The binder, a nanobody, covered a patch of loops and adjoining helices on the ascorbate-specific PTS system EIIA component from Micrococcales. Leucines, an isoleucine and a tyrosine gave this surface a nonpolar middle, with histidines, a threonine and an arginine around it.

Target sequence: MVRLSDLISVPAIRLEVDAEDWRSAIQHTGALLADVGVAGPSYTQAMVDVVEEHGPYIVITPGFALAHARPDASVTATGLSFVRLAAPVRFGHASNDPVTIVMALTAQDPGAHQQALASLAQVLVSRPLHSVRTFCESSVSI

Starting nanobody: QVQLVESGGGLVQAEGSLRLSCLVSGDFSGLFEMGWYRQAPGKQREFVARINFLGEVDYADSVRGRFTISKDNSKKTLYLQMGSLQPEDTAVYYCRLLSFSEYWGQGTQVTVSS

Here is the predicted structure of the unmutated complex.
């Protein structure tokens, strides 16, 4: 199993992020992927476009969204970013709004994508956000 | 290219049970949501049940407590267990997959006789 610590680094973690809406929240997560060199700005736009076209199915548990899109040429590695919002943001999800944590996922190929999603799902199902939040917030505090 | 094929529809008496299956073929990746929708003659397609990547489920009020959605990722199959069926449940049932794009099956007819 791919460990969460193998997918996300401290430069890809940001707390207390101001976002006025769900688009801005996703754009922050994409900027972190770009800062650590795993995906470019076109991937960020693709993540926004998926939600514009299909709605907020990416809000997969109360308070938590996982942004991702089909990889394009700008995606060069598997990676995660983590954003904790300073104030909750509505994505328009019927049951899971508002959102306080947004992560973004990218991977170059379907196998890497499936492994990353499977690893994240095991953590989220057993303790939604607790382990991910605790890991990411502790890493930045130190 | 992704294809969805529903099966398990048929004729059943009121209070009976049916289990629908939806087989996903082709490659898709990423976060996904799957669901069942239905369309009775002369009506718009309506939501029945959905299940997301993490296994969280949601149901239309009209079926809550009678229907159960589930998935088997190893078999790439979505299920709808329908119990306590009533004539009002008569419709064509469609499987939906949302993963970057939206995909629909061809539908399977469920007919509930009184």

All structures and binding outcomes here were predicted by computation, not measured. Numbering runs sequentially along each chain and follows no antibody scheme.

At the start, L31 in the binder's CDR1 lay against target Y57, I58, I60, L66 and H68. In CDR2, F53 and L54 covered the target helix around A121, while CDR3 reached target H54, Y57 and the loop from H68 to R70. Each candidate was made from the best design so far, called the parent, and compared with it.

With L54W in place, the binder was predicted to hold the target far more loosely. The leucine had fitted against target I60, A121 and L124, whereas the variant could not be placed reliably. The indole was probably too bulky for that space.

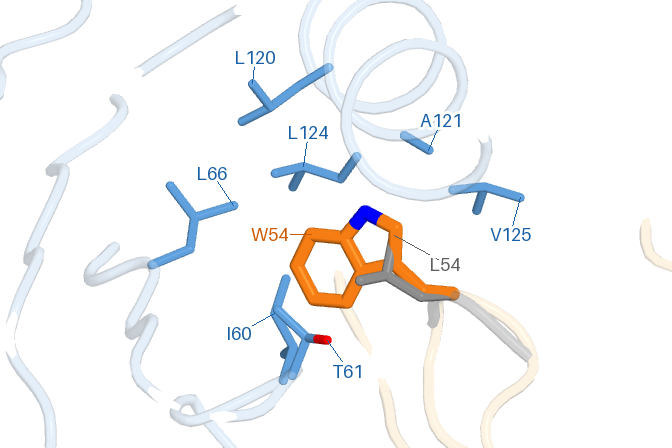
L54W laid onto the parent's pose near target I60, A121 and L124, with the old side chain gray, the new one orange and target residues blue. The close-ups each come from a single predicted structure, whose polar contacts are dashed; only those that persist from model to model count as bonds in the text.

The predicted affinity of F32L+N52R+F53Y fell far below the parent's. Binder N52 had hydrogen-bonded to the backbone of target I60, F53 had rested on target L117 and A121, and F32 had lacked a steady contact. No dependable pose emerged, and the loss could not be assigned to one substitution.

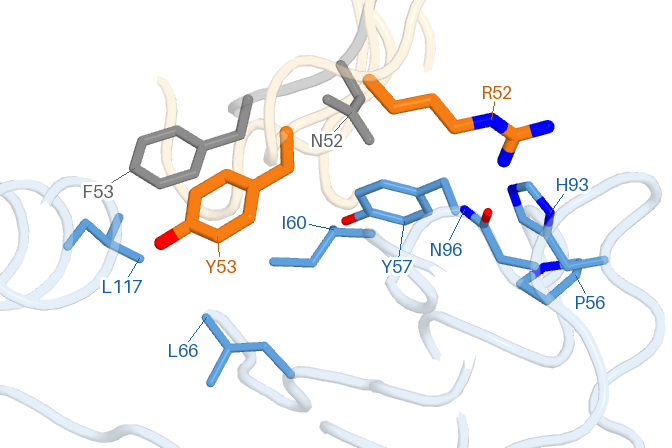
F53Y and N52R laid onto the parent's pose near target Y57, I60 and L117.

F28Y+L31F+S101G made the modelled binder less sticky. The pose shifted, leaving binder F31 only grazing target L117 while binder F32 took over target Y57, I58 and I60. Glycine removed the serine's hydrogen bond to target R70, and binder position 28 stayed peripheral.

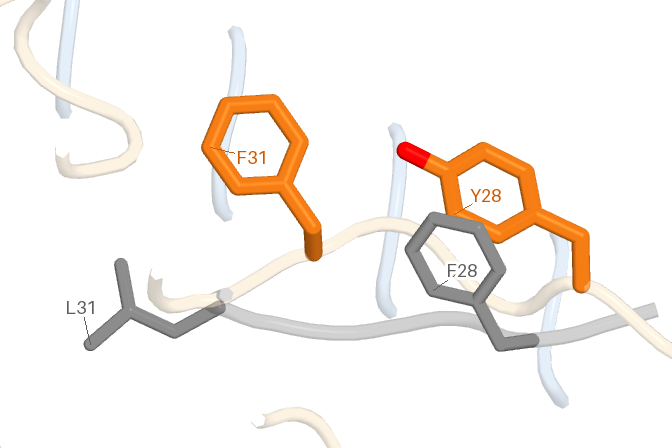
L31F and F28Y, with the parent laid onto the new pose.

F32I+E33M+S101E came out as likely looser than the parent. Binder E101 formed a salt bridge with target R70, I32 reached target Y57, H68 and L117, and M33 stayed on target Y57. However, binder L31 and F100 both lost their packing against target H68, which may have outweighed those gains.

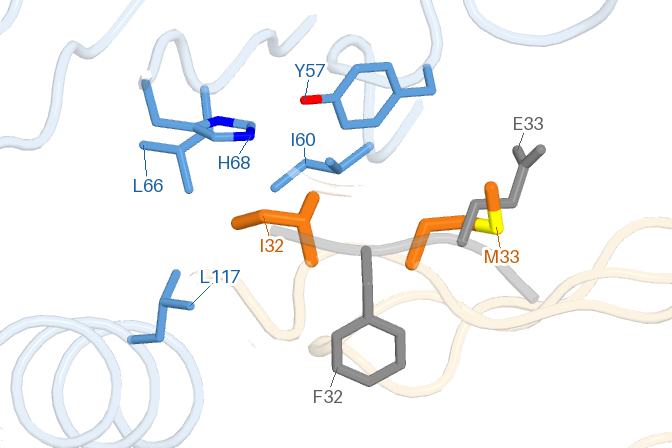
F32I and E33M beside target Y57, H68 and L117.

With E102H, computed affinity worsened. In CDR3, the histidine leaned on target H54, which the glutamate had only brushed, but binder L98 lost that same residue. Binder L31 and E33 also gave up packing on target H68 and Y57, respectively, suggesting that the new contact came at the expense of established ones.

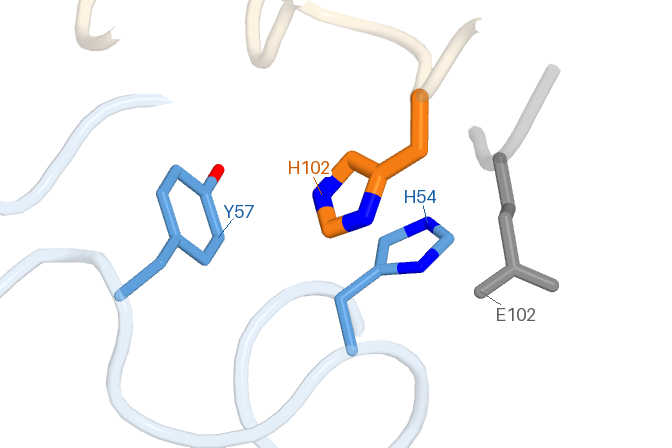
E102H beside target H54 and Y57.

Once G30P+F53Y+F100N was introduced, predicted binding became much looser, with no credible pose. Binder G30 had made a backbone hydrogen bond to target H113, and F100 had lain along target H68, A69 and R70. Proline restricts the backbone and the other substitutions add polarity at packing sites, so any of them could have contributed.

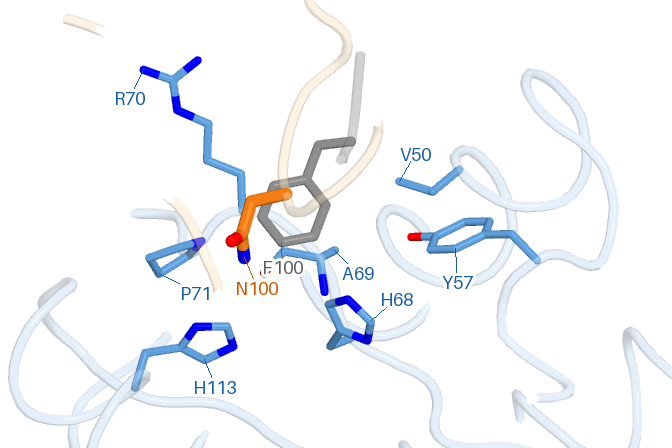
F100N among target Y57, H68, A69 and R70.

The affinity expected from L31F alone trailed the parent's. The leucine's broad packing and its backbone hydrogen bond to target H68 disappeared, and the phenylalanine found no lasting partner. Binder F32 moved onto target Y57 and I58, as though CDR1 had rearranged because the ring fitted poorly in the leucine's place.

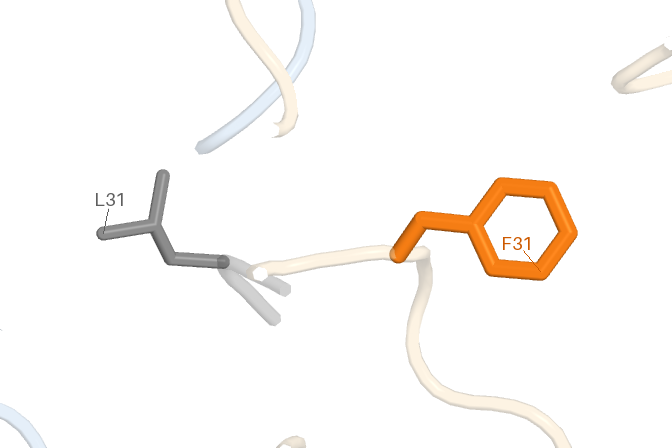
L31F, with the parent laid onto the new pose.

G30S+F53N+L54P left the binder far less sticky in the prediction, and its placement was uncertain. The CDR2 substitutions removed large nonpolar side chains from target I60, L117, A121 and L124, while serine replaced the flexible glycine beside target H113. Lost hydrophobic cover was a plausible cause, though it was not isolated.

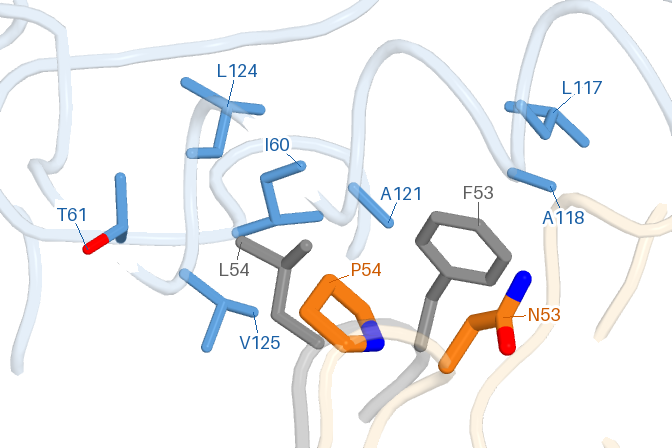
L54P and F53N laid onto the parent's pose near target I60, L117, A121 and L124.

F100D was judged likely to bind far more loosely than the parent. Aspartate could in principle pair with target R70, but no reliable complex formed. The lost ring had covered target H68, A69 and R70, so this site appeared to value nonpolar packing above a complementary charge.

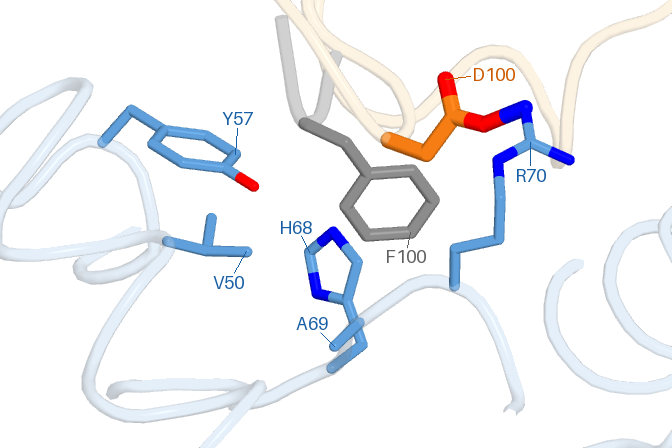
F100D near target H68, A69 and R70.

Predicted affinity dropped sharply with L54Q, which yielded no trustworthy pose. Glutamine is close to leucine in size but would bring an amide against target I60, A121 and L124. Their side chains offer no hydrogen bonds, so burying it was probably costly.

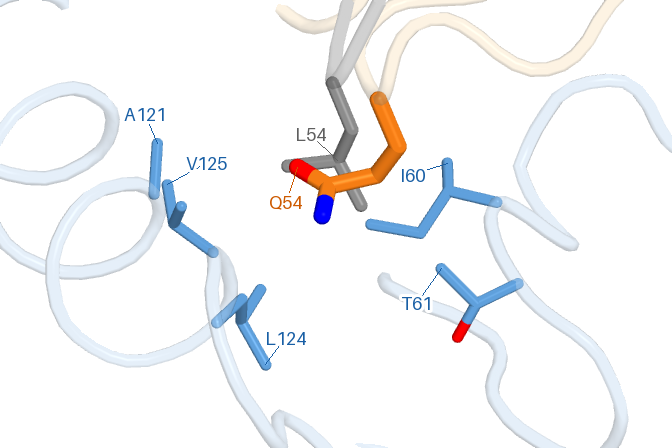
L54Q laid onto the parent's pose near target I60, A121 and L124.

Carrying L31F+F100L+S101G, the binder was expected to bind more loosely. Binder L100 still packed against target A69 and R70 and reached H113. However, F31 merely skimmed target L117, and G101 lost the hydrogen bond to target R70. Since L31F had been unfavorable alone, the result said little about F100L.

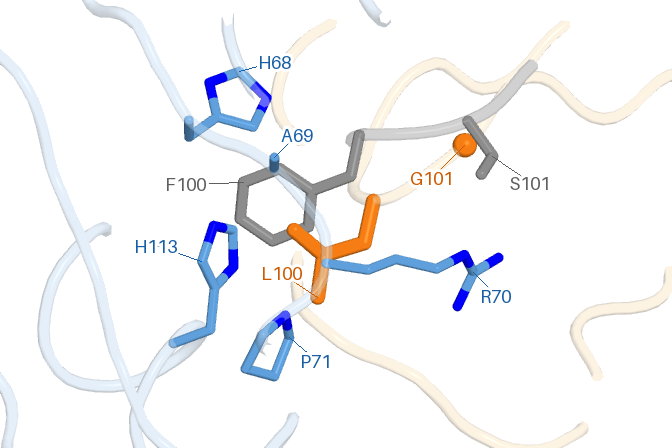
F100L and S101G near target A69, R70 and H113, with the parent laid onto the new pose.

The computed affinity of L98N lagged far behind the parent's. This CDR3 leucine had sat against the rings of target H54 and Y57. The shorter, polar asparagine presumably could not replace that packing, and the variant had no well-defined placement.

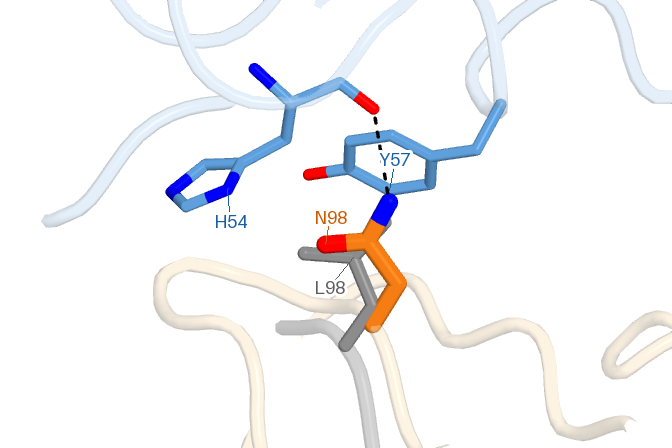
L98N beside target H54 and Y57.

L31I rendered the modelled binder less sticky. The pose moved, isoleucine kept only a glancing contact with target L117, and binder F32 settled on target Y57 and H68. Because isoleucine differs from leucine only in branching, shape seemed to matter here as well as hydrophobicity.

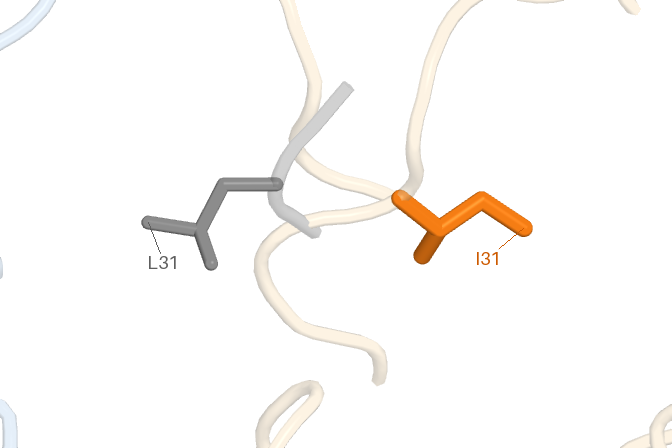
L31I, with the parent laid onto the new pose.

E56R emerged as likely tighter than the parent and was carried forward. In CDR2, the glutamate had hydrogen-bonded to target T61. Arginine gave up that bond but lay across both T61 and P62 of the target. Its longer reach or the reversed charge may have helped, although no salt bridge appeared.

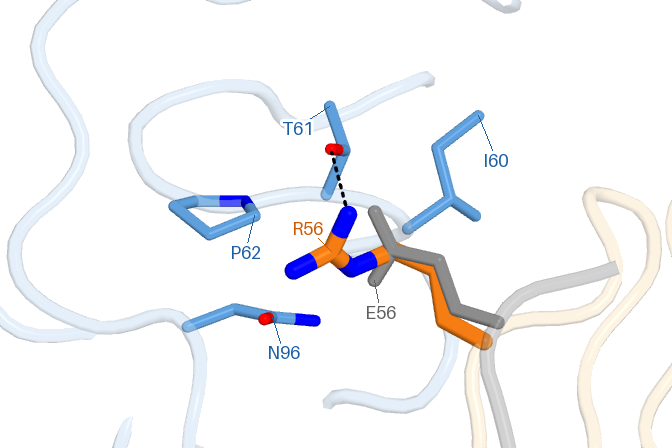
E56R beside target I60, T61, P62 and N96.

With G30Y, predicted affinity held level. In the new parent, binder G30 only brushed target H113 and L117, whereas tyrosine packed against both and hydrogen-bonded to target H68. The contacts did not explain the lack of gain, and glycine was retained.

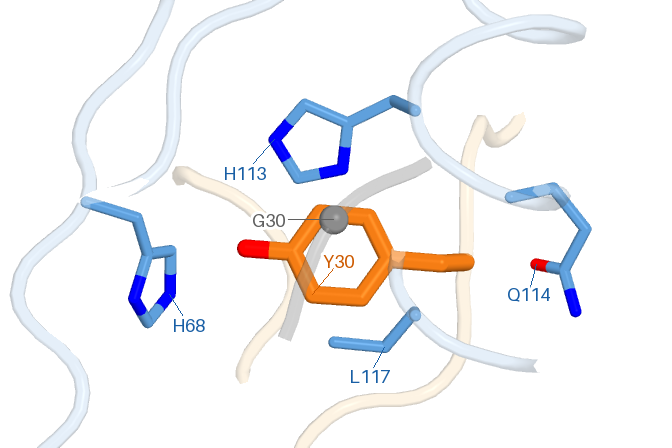
G30Y near target H68, H113 and L117, with the parent laid onto the new pose.

Once L31V+R56Y+E102P was applied, modelled binding loosened. Binder Y56 kept the arginine's contacts with target T61 and P62, and V31 grazed target L117, as the leucine did in this parent. Binder P102 met target H54, while L98 lost it and F100 left target H68 and A69. Disturbed CDR3 packing was thus one possible cause.

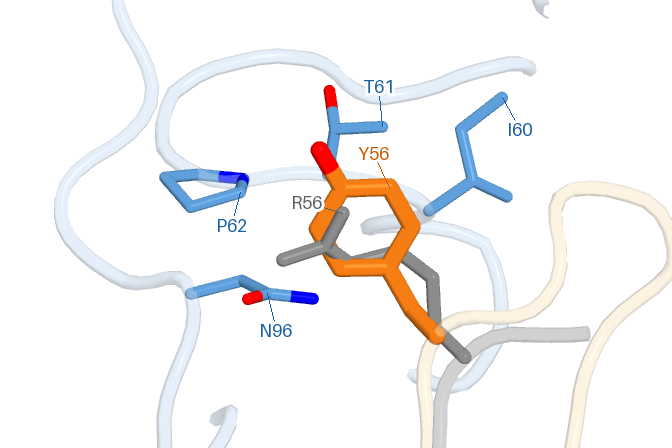
R56Y beside target T61 and P62.

The predicted affinity of L54I+L98I+F100L exceeded the parent's, and all three substitutions were kept. Binder I54 held target A121 but released I60, and I98 preserved the contacts with target H54 and Y57. Binder L100 retained the phenylalanine's partners, added target V50 and made backbone hydrogen bonds to target H54 and Y57. Binder L31 also packed against target Y57 and L117. Better seating of CDR3 may have contributed, but the credit belonged to the set.

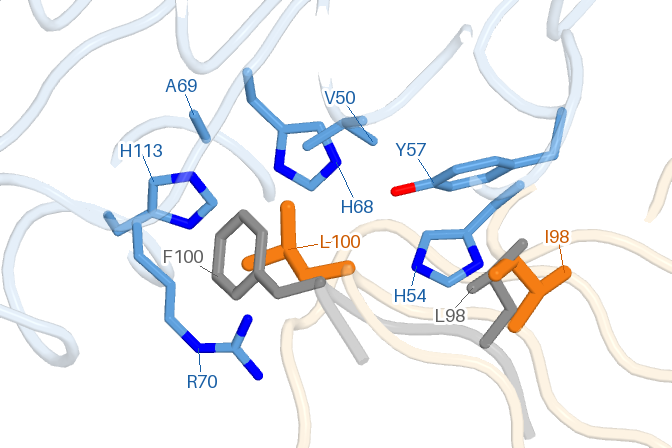
F100L and L98I among target V50, H54, Y57, H68 and R70.

I54F+I98H+L100F made the binder much less sticky by prediction, leaving no convincing pose. Rings replaced the aliphatic side chains facing target A121, H54, Y57 and the loop around A69. Phenylalanine had been tolerated at binder position 100 earlier, so crowding at 54 or polarity at 98 seemed likelier causes.

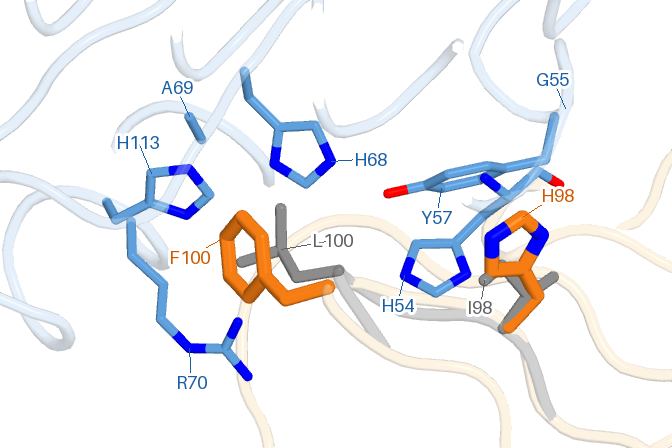
L100F and I98H laid onto the parent's pose near target H54, Y57, H68 and R70.

The best design overall carried L54I+E56R+L98I+F100L. It was predicted to bind far better than the starting nanobody, with moderate confidence in the modelled interface.

Final nanobody: QVQLVESGGGLVQAEGSLRLSCLVSGDFSGLFEMGWYRQAPGKQREFVARINFIGRVDYADSVRGRFTISKDNSKKTLYLQMGSLQPEDTAVYYCRLISLSEYWGQGTQVTVSS

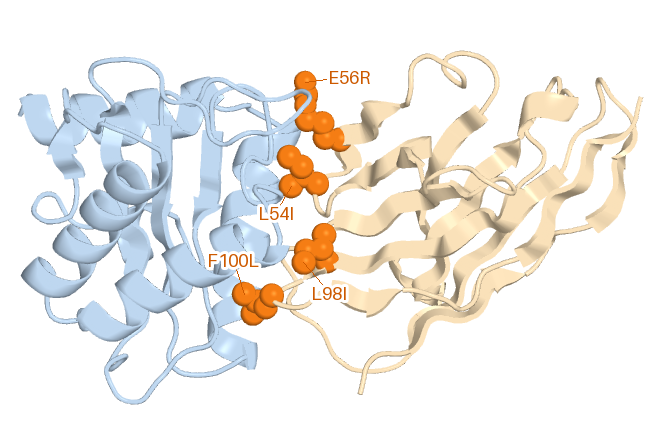
The final complex, with the target pale blue, the binder pale orange and the side chains that differ from the start shown as orange spheres.

The predictions favored medium-sized aliphatic side chains at the heart of this interface. Binder position 31 did best as leucine, against target Y57, L66, H68 and L117. Positions 54 and 98 accepted leucine or isoleucine, the former position facing target A121 and the latter target H54 and Y57. Position 100 accepted phenylalanine or leucine along target H68 to R70, with leucine in the best combination. Arginine at binder position 56, over target T61 and P62, was the only substitution favored on its own.

The best design also kept binder F53 on target I60 and A121 and binder E33 on target Y57. Hydrogen bonds ran from binder N52, D58 and S101 to target I60, S95 and R70, respectively, though none of these supporting positions was varied alone. The predictions argued against polar side chains at binder positions 54, 98 and 100, large rings at 54, and phenylalanine or isoleucine at 31. They also disfavored new contacts that came with the loss of established packing on target H54, Y57 or H68.